# An antibody Fv against an Ignavibacteriota acyl carrier protein

Target acyl carrier protein: MSEQKYSDLIRNFIVDNFLFGDDSQLKNDTPLFEKGIIDSTGVLELVSFIEENYKITILDDELVQDNFSSISSIEKFLQNKLNNKNS

Starting Fv: VH: EVQLVESGGGLVKPGGSLRLSCAASGFTYRTPYEHWVRQTPEKRLEWVATINTVRGTTYFPDSVKGRFTISRDNAKNSLYLQMNSLRAEDTAVYYCARPGRLPDGFPTPGMGVWGQGTTVTVSS VL: DIVMTQTPLSLSVTPGQPASISCKSSQRLSLLGGGNAVNWYLQKPGQSPQLLIYYASNRLSGVPDRFSGSGSGTDFTLKISRVEAEDVGVYYCMQAGLLPYTFGGGTKVEIK

A model of the two together, with the target as the first chain:
Amino acid sequence: MSEQKYSDLIRNFIVDNFLFGDDSQLKNDTPLFEKGIIDSTGVLELVSFIEENYKITILDDELVQDNFSSISSIEKFLQNKLNNKNS
Amino acid sequence: EVQLVESGGGLVKPGGSLRLSCAASGFTYRTPYEHWVRQTPEKRLEWVATINTVRGTTYFPDSVKGRFTISRDNAKNSLYLQMNSLRAEDTAVYYCARPGRLPDGFPTPGMGVWGQGTTVTVSS
Amino acid sequence: DIVMTQTPLSLSVTPGQPASISCKSSQRLSLLGGGNAVNWYLQKPGQSPQLLIYYASNRLSGVPDRFSGSGSGTDFTLKISRVEAEDVGVYYCMQAGLLPYTFGGGTKVEIK
């Protein structure tokens, strides 16, 4: 799976579920929580989406700002998680 | 100007049921989450329910889980709260709430726009 | 459930004087650390709550700059630099970092 495919799926999920299809203001480094795009219910939705689509389990101690604060953070986390699973 | 108007409040006996409605107008944008919040006679605010408007997923505190359901009519842009097995402690003013929209196009977090409230009284 | 402890319970303020309201959470508020998912609301007499401050320190558009929010972790503060008559009402904090969403008990602000 290319890095671009991961980013596209995560971005599309965020746009579709929290921005109603309007991606005009969303950048890969947009702080998702500070901008109010995702809250505690939104994290649960996002985690469920990732676990279902990538067939992984996200651990409670992995739910930290370094991993989930932006699309870029989520992409990096997911790439690392999937590389460890497949290696 | 965005506006939320609740209706359906009233007097009901313990064990009874009531359905609240929230009509929205003036929204030129869609909100990803819609909420019900209640204010007790002691003026405490208490979150009651949330629905994700795209996926339909619902969230409730333990105090109402299994007794209340939340739903939405997309065509009418209306939000509903079905309240069953009502108790005296459910007596409150019930507000619907939604995120507002910031100038940069993003939603306000949580409960940015509130309705005027509808009063529910549960009493023998 | 996260308890939001709000102090003081009430304030009686001479017009033009500052006011400060504290909100403390019983634990950190974020699945993601940092814990700044705190909103501040004002409920004026006879009205529904209105949002003033979101994510601890961001002032909503149209809210006067005499209102400011700060804090992180478990300790959050709303300040009014010069209280005016229109600021009278009950102030609430709310955390949205962990379900269930919970509110502080409120702080009534009055003019002397």
């Amino acid at each position: 799976m290319s890095e671009q495919k991961y980013s596209d799926l995560i971005r599309n999920f965020i746009v579709d579920n929290f921005l109603f299809g309007d991606d005009s203001q969303l950048k890969n480094d947009t702080p998702l929580f500070e901008k109010g795009i995702i809250d505690s219910t939104g994290v649960l939705e996002l985690v469920s989406f990732i676990e279902e689509n990538y067939k992984i389990t996200i651990l409670d101690d992995e739910l930290v700002q370094d991993n989930f604060s932006s699309i870029s953070s989520i992409e990096k986390f997911l790439q690392n998680k999937l590389n460890n699973k497949n290696s | 100007e965005v506006q939320l108007v609740e209706s359906g409040g009233g007097l009901v006996k313990p064990g009874g049921s009531l359905r609240l409605s929230c009509a929205a107008s003036g929204f030129t944008y869609r909100t990803p989450y819609e909420h019900w919040v209640r204010q007790t006679p002691e003026k405490r605010l208490e979150w009651v329910a949330t629905i994700n408007t795209v996926r339909g997923t619902t969230y409730f505190p333990d105090s109402v889980k299994g007794r209340f359901t939340i739903s939405r009519d997309n065509a009418k842009n209306s939000l509903y709260l079905q309240m069953n097995s009502l108790r005296a402690e459910d007596t409150a003013v019930y507000y619907c709430a939604r995120p507002g929209r910031l100038p940069d196009g993003f939603p306000t977090p949580g409960m940015g726009v509130w309705g005027q409230g509808t009063t529910v009284t549960v009493s023998s | 459930d996260i308890v939001m402890t709000q102090t003081p319970l009430s304030l009686s303020v001479t017009p033009g004087q500052p006011a400060s309201i504290s909100c403390k959470s019983s634990q950190r508020l974020s699945l993601l650390g940092g814990g700044n998912a705190v909103n501040w609301y004002l409920q004026k007499p006879g009205q529904s709550p209105q949002l003033l401050i979101y994510y601890a320190s961001n002032r909503l558009s149209g809210v006067p700059d005499r209102f400011s929010g700060s804090g992180s972790g478990t300790d959050f503060t709303l300040k009014i630099s010069r209280v005016e008559a229109e600021d009278v009402g009950v102030y609430y904090c709310m955390q949205a970092g962990l379900l269930p969403y919970t509110f502080g008990g409120g702080t009534k602000v009055e003019i002397k």

The site includes the target's hydrophobic F18, L19 and F20, a loop from F33 to S40, and a helix from T41 to E45. Binder residues are labeled heavy or light and numbered sequentially along each chain. All structures and binding outcomes here are computed predictions, with nothing measured experimentally.

Each variant is compared with the parent sequence, the best design at that point. Its mutations carry forward only if it becomes the new parent.

## The heavy loops and CDR-L1

Heavy N52D/F106G changes an asparagine that grazes target N17 and E45, and a ring lying against target L19, Q25, T30, K35 and I37. The pair is predicted to render the binder far less sticky. No reliable pose emerges. Losing the ring is a plausible cause, as is placing an acid near target E45.

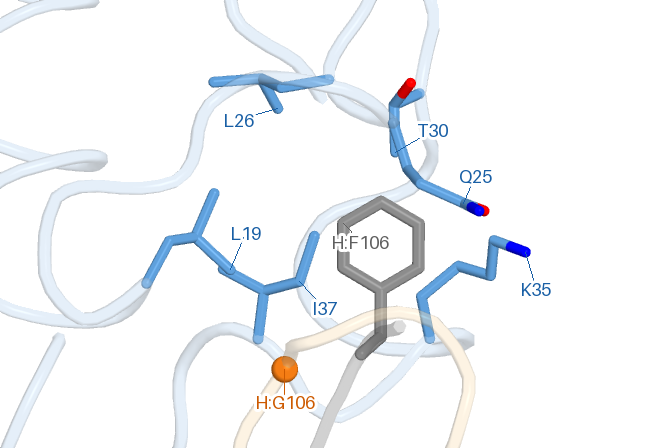
Heavy F106G, with the old side chain in gray, the new residue in orange, and target L19, Q25, T30, K35 and I37 in blue. Only one of the repeated predictions is pictured each time, with dashes for its possible hydrogen bonds; the description keeps to bonds found in a majority of the models.

Light L32I/G33T alters a leucine touching target F33, V43, L63, V64 and F68, and a glycine near target Q65. Predicted affinity holds steady. Light I32 keeps the same partners and light T33 reaches target F33, suggesting that this hydrophobic patch accepts either leucine or isoleucine.

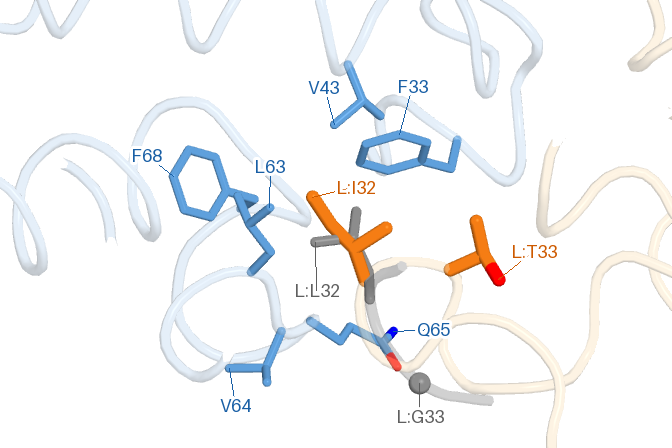
Light L32I/G33T with target F33, V43, L63, V64, Q65 and F68.

Heavy R30V with light A96E replaces an arginine resting on target F20 and an alanine whose backbone hydrogen-bonds to target S40. When modeled, the complex is about as stable as before. Both contacts survive, probably because neither requires a particular side chain.

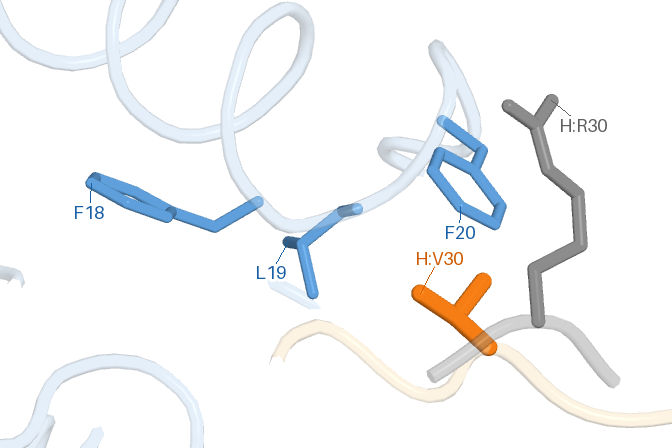
Heavy R30V near target F18, L19 and F20, with the old binder laid onto the new pose.

Heavy R101L/F106N replaces the arginine that forms a salt bridge with target D22 and the ring beside target L19 and I37. This makes the binder less sticky in the prediction. The pose is uncertain, and losing either interaction could be responsible.

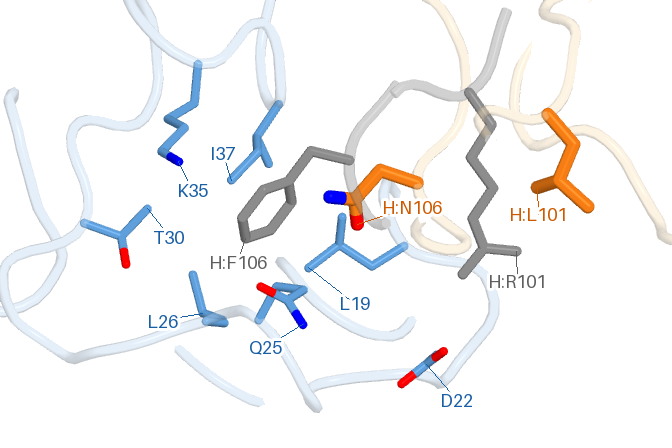
Heavy R101L/F106N with target L19, D22, Q25, K35 and I37.

In heavy R30E/R55K, the first arginine touches target F20, while the second touches target N17 and pairs with target E45. Computed affinity stays about level. Heavy E30 still meets target F20, but heavy K55 loses the salt bridge. New packing elsewhere, including heavy Y59 against target E45, may compensate.

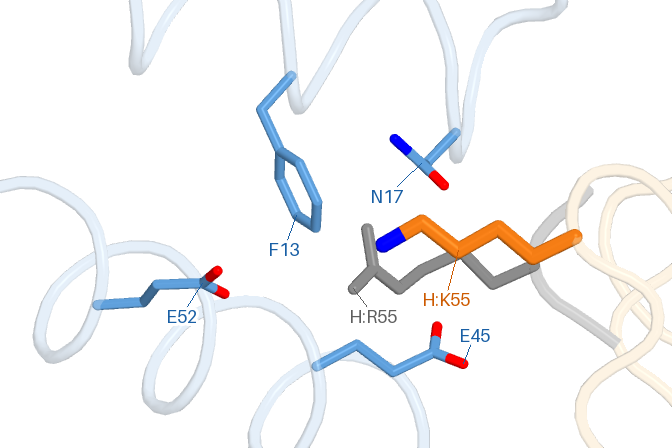
Heavy R55K with target F13, N17, E45 and E52.

Heavy R30S/F106G shortens the residue on target F20 and removes the ring from target L19, I37 and their neighbors. The modeled complex is destabilized, with no dependable pose. Since other replacements at heavy 30 are tolerated, the missing ring is the likelier cause.

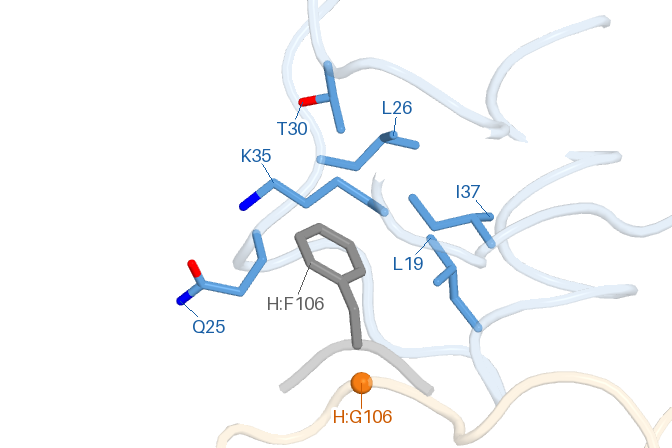
Heavy F106G with target L19, Q25, L26, T30, K35 and I37.

## CDR-L3 and the start of the target helix

Light L98E/L99E puts acids in place of leucines that skim target S40 and lean on target T41, respectively. The binder is predicted to be stickier, and this variant becomes the parent sequence. Light E98 remains peripheral, light E99 meets target L44, and heavy N52 gains a hydrogen bond to target N17. Neither glutamate forms a salt bridge, so the benefit may be indirect.

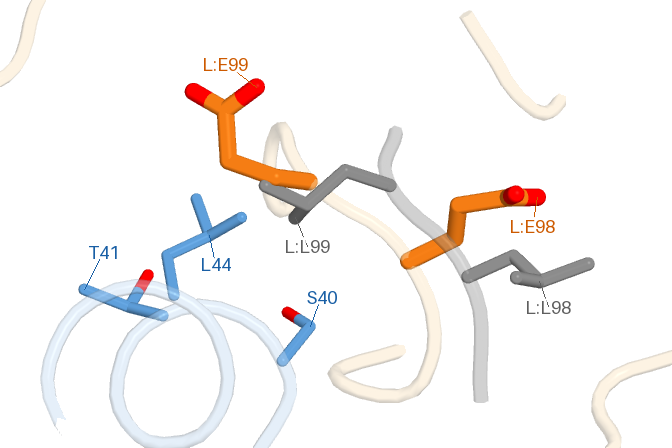
Light L98E/L99E with target S40, T41 and L44.

Heavy G110F with light Y101F changes a glycine whose backbone bonds to target D39 and a tyrosine that hydrogen-bonds to target D39 and T41. Predicted affinity falls. Heavy F110 lies against target D39, while light F101 hardly reaches the target. The aspartate probably prefers hydrogen-bond donors to a nonpolar ring.

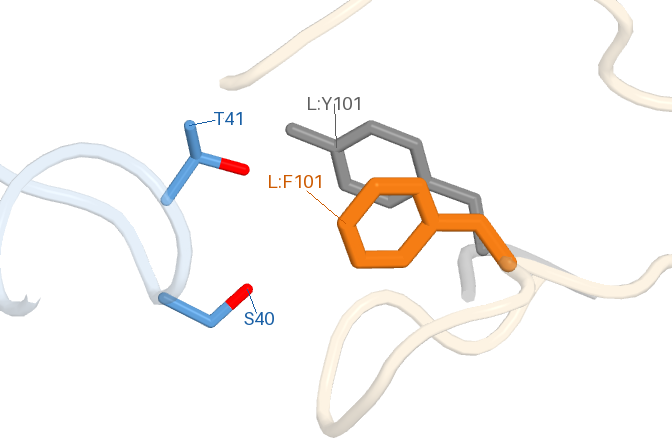
Light Y101F near target S40 and T41, with the old binder laid onto the new pose.

## CDR-H2, CDR-H3 and the light-chain flank

Heavy N52R/P107F replaces an asparagine now hydrogen-bonded to target N17 and E45, and a proline against target F20 and I37. When modeled, the complex is stabilized, and both mutations join the parent sequence. The pose shifts: heavy R52 forms a salt bridge with target E45 and contacts target F18 and T41, while heavy F107 bonds backbone to backbone with target K35 and G36. Both may help, since arginine complements the acid and replacing proline frees a backbone NH.

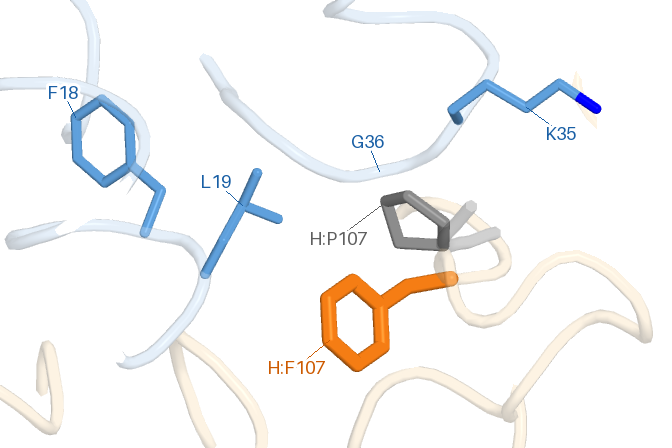
Heavy P107F near target F18, L19, K35 and G36, with the old binder laid onto the new pose.

Heavy Y59H with light A37S changes a tyrosine on target T41 and an alanine with no lasting target contact. The binder is predicted to be no more or less sticky. Histidine keeps the contact and serine adds none, so a smaller ring seems adequate at heavy 59.

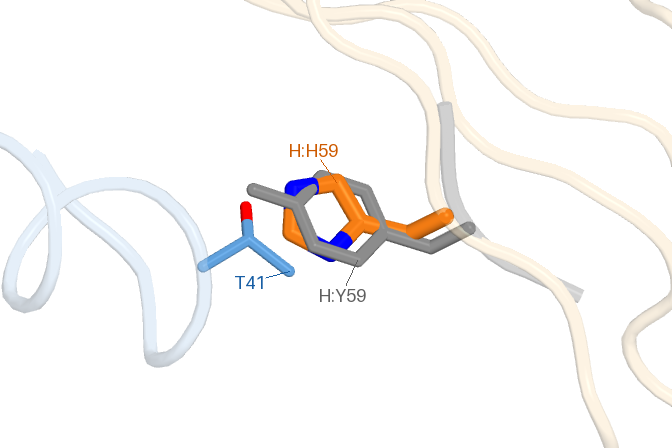
Heavy Y59H beside target T41.

Heavy R30F with light L32S alters the residues touching target F20 and F33, respectively. Computed affinity drops. Heavy F30 stays on target F20, but light S32 leaves target F33 and only brushes target Q65. Serine is probably too small and polar for a patch that accepts leucine and isoleucine.

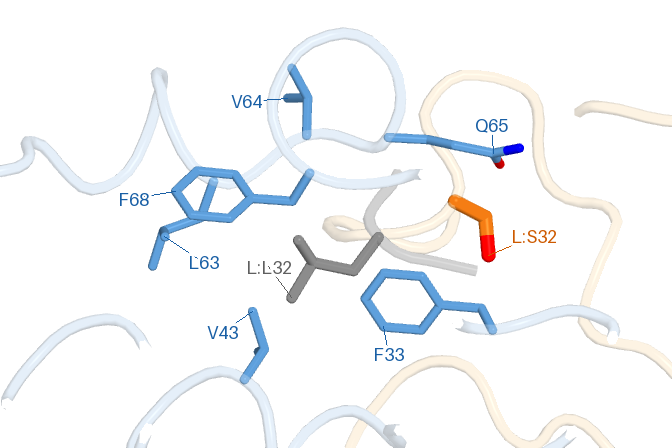
Light L32S with target F33, V43, L63, V64, Q65 and F68.

Heavy D104Y/P109M replaces an aspartate paired with target K35 and a proline at the fringe of target F33, E34 and G36. The modeled complex is greatly destabilized. Heavy Y104 meets target Q25 and heavy M109 meets target F33 and D39. This packing apparently cannot make up for the lost salt bridge, the loss of proline's rigidity, or both.

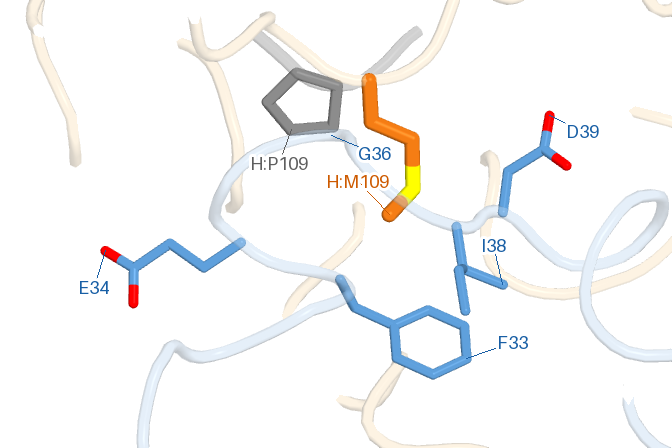
Heavy P109M with target F33, E34, G36, I38 and D39.

Heavy T53R with light Y54M changes a threonine just reaching target F20 and a framework tyrosine just reaching target E34. The mutations render the binder less sticky in the prediction. Heavy R53 settles against target F20, and light M54 has no consistent partner. These contacts do not explain the decline.

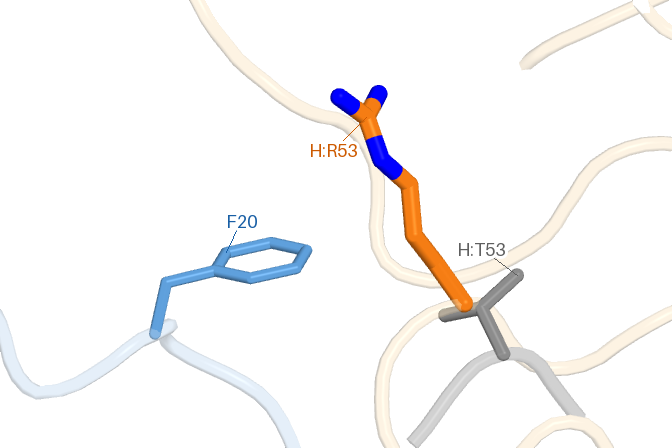
Heavy T53R beside target F20.

Heavy V54P/F106N changes a valine on target N17 and F20, and the ring now spanning target L19, Q25, L26, T30, K35 and I37. Predicted affinity falls sharply. Proline keeps the valine's partners, whereas heavy N106 retains only target K35. Lost ring packing is the likely reason, though proline could also strain CDR-H2.

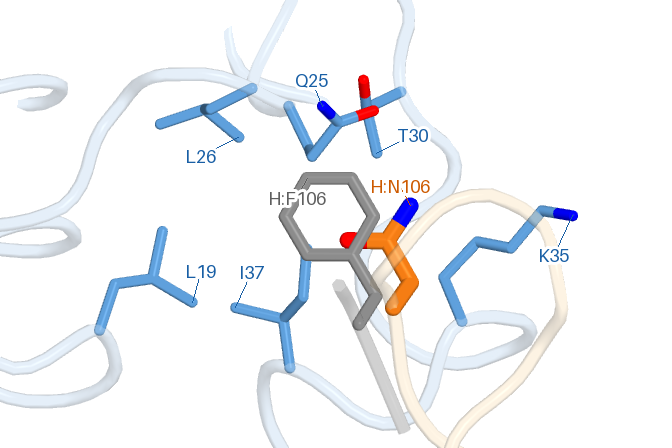
Heavy F106N with target L19, Q25, L26, T30, K35 and I37.

## CDR-H1 and the surrounding loops

Heavy P32I with light Y55R replaces a proline loosely adjoining target F18, F20, G36 and I37, and a tyrosine against target F33 and E34. When modeled, the complex is much less stable. No pose can be trusted, so a distorted CDR-H1 and lost aromatic packing both remain possible causes.

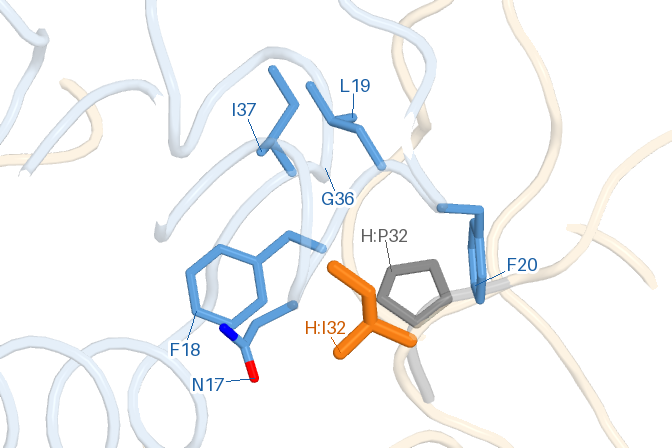
Heavy P32I near target F18, F20, G36 and I37, with the variant laid onto the earlier design's pose.

Heavy R30E/R55K recurs on the current parent, where heavy R30 touches target F20, and heavy R55 hydrogen-bonds to target N17 and lies against target E45. The binder is predicted to be stickier, and the variant becomes the parent sequence. Heavy E30 and K55 retain the packing, and heavy R52 adds packing against target E45. The pair may act differently now because heavy R52 supplies the salt bridge that heavy R55 once made.

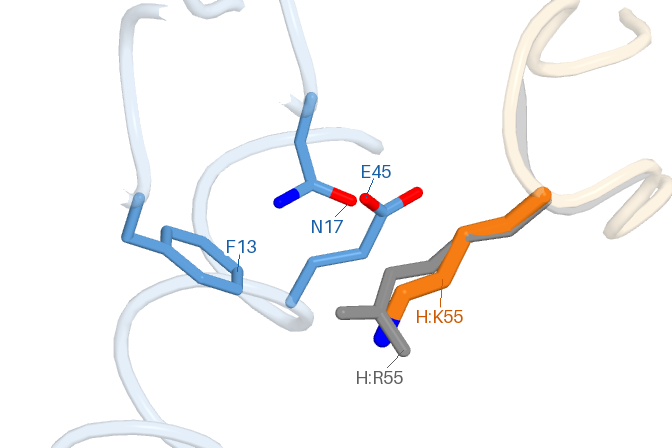
Heavy R55K with target F13, N17 and E45.

Heavy P32V/T108S changes a proline on target F18 and a threonine grazing target G36. Computed affinity drops steeply. Heavy V32 touches target F18 and F20, heavy S108 has no stable contact, and heavy K55 leaves target E45. These changes hardly account for so large a loss; the proline may be holding CDR-H1 in shape.

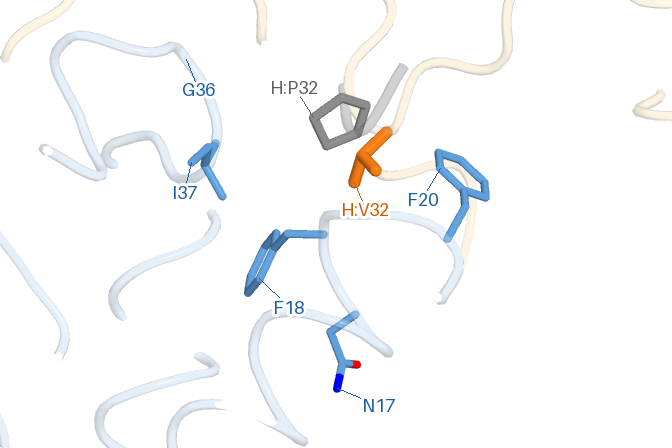
Heavy P32V with target N17, F18, F20, G36 and I37.

## The whole interface

The best design overall carries heavy R30E/N52R/R55K/P107F and light L98E/L99E. It is predicted to bind far better than the starting Fv, with a confidently modeled interface.

Final Fv: VH: EVQLVESGGGLVKPGGSLRLSCAASGFTYETPYEHWVRQTPEKRLEWVATIRTVKGTTYFPDSVKGRFTISRDNAKNSLYLQMNSLRAEDTAVYYCARPGRLPDGFFTPGMGVWGQGTTVTVSS VL: DIVMTQTPLSLSVTPGQPASISCKSSQRLSLLGGGNAVNWYLQKPGQSPQLLIYYASNRLSGVPDRFSGSGSGTDFTLKISRVEAEDVGVYYCMQAGEEPYTFGGGTKVEIK

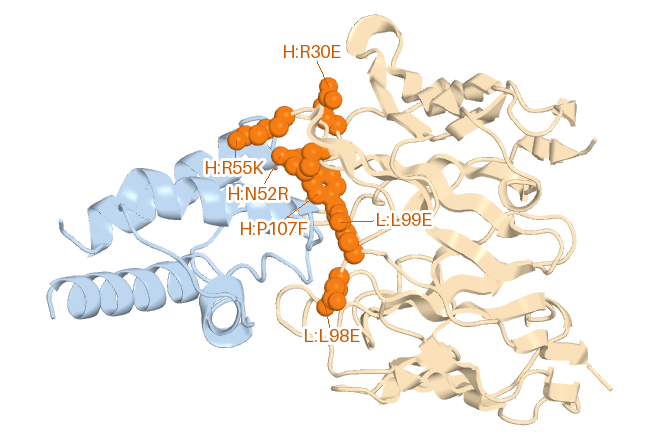
The final complex, with the target in pale blue, the binder in pale orange, and side chains that differ from the start as orange spheres.

The predictions favor a large hydrophobic ring at heavy 106, against target L19, L26 and I37. Every variant with glycine or asparagine there fares worse. Beside it, they favor a heavy 107 whose backbone can bond to target K35 and G36. Heavy R52 and D104 supply complementary charges for target E45 and K35, and with heavy R52 present, the heavy E30/K55 pair is preferred to the original arginines.

Target D39 appears to want hydrogen-bond donors, provided by heavy Y33 and light Y101. Around target F33, the predictions favor an aromatic residue at light 55 and an aliphatic one at light 32. Glutamates at light 98 and 99 are favored together, for reasons the contacts leave unclear.

Because the mutations come in pairs, each single-position preference is an inference. On that basis, the predictions argue against shrinking hydrophobic contacts to small polar residues, trading the bonds to target K35 and D39 for bulk, and replacing the prolines at heavy 32 and 109.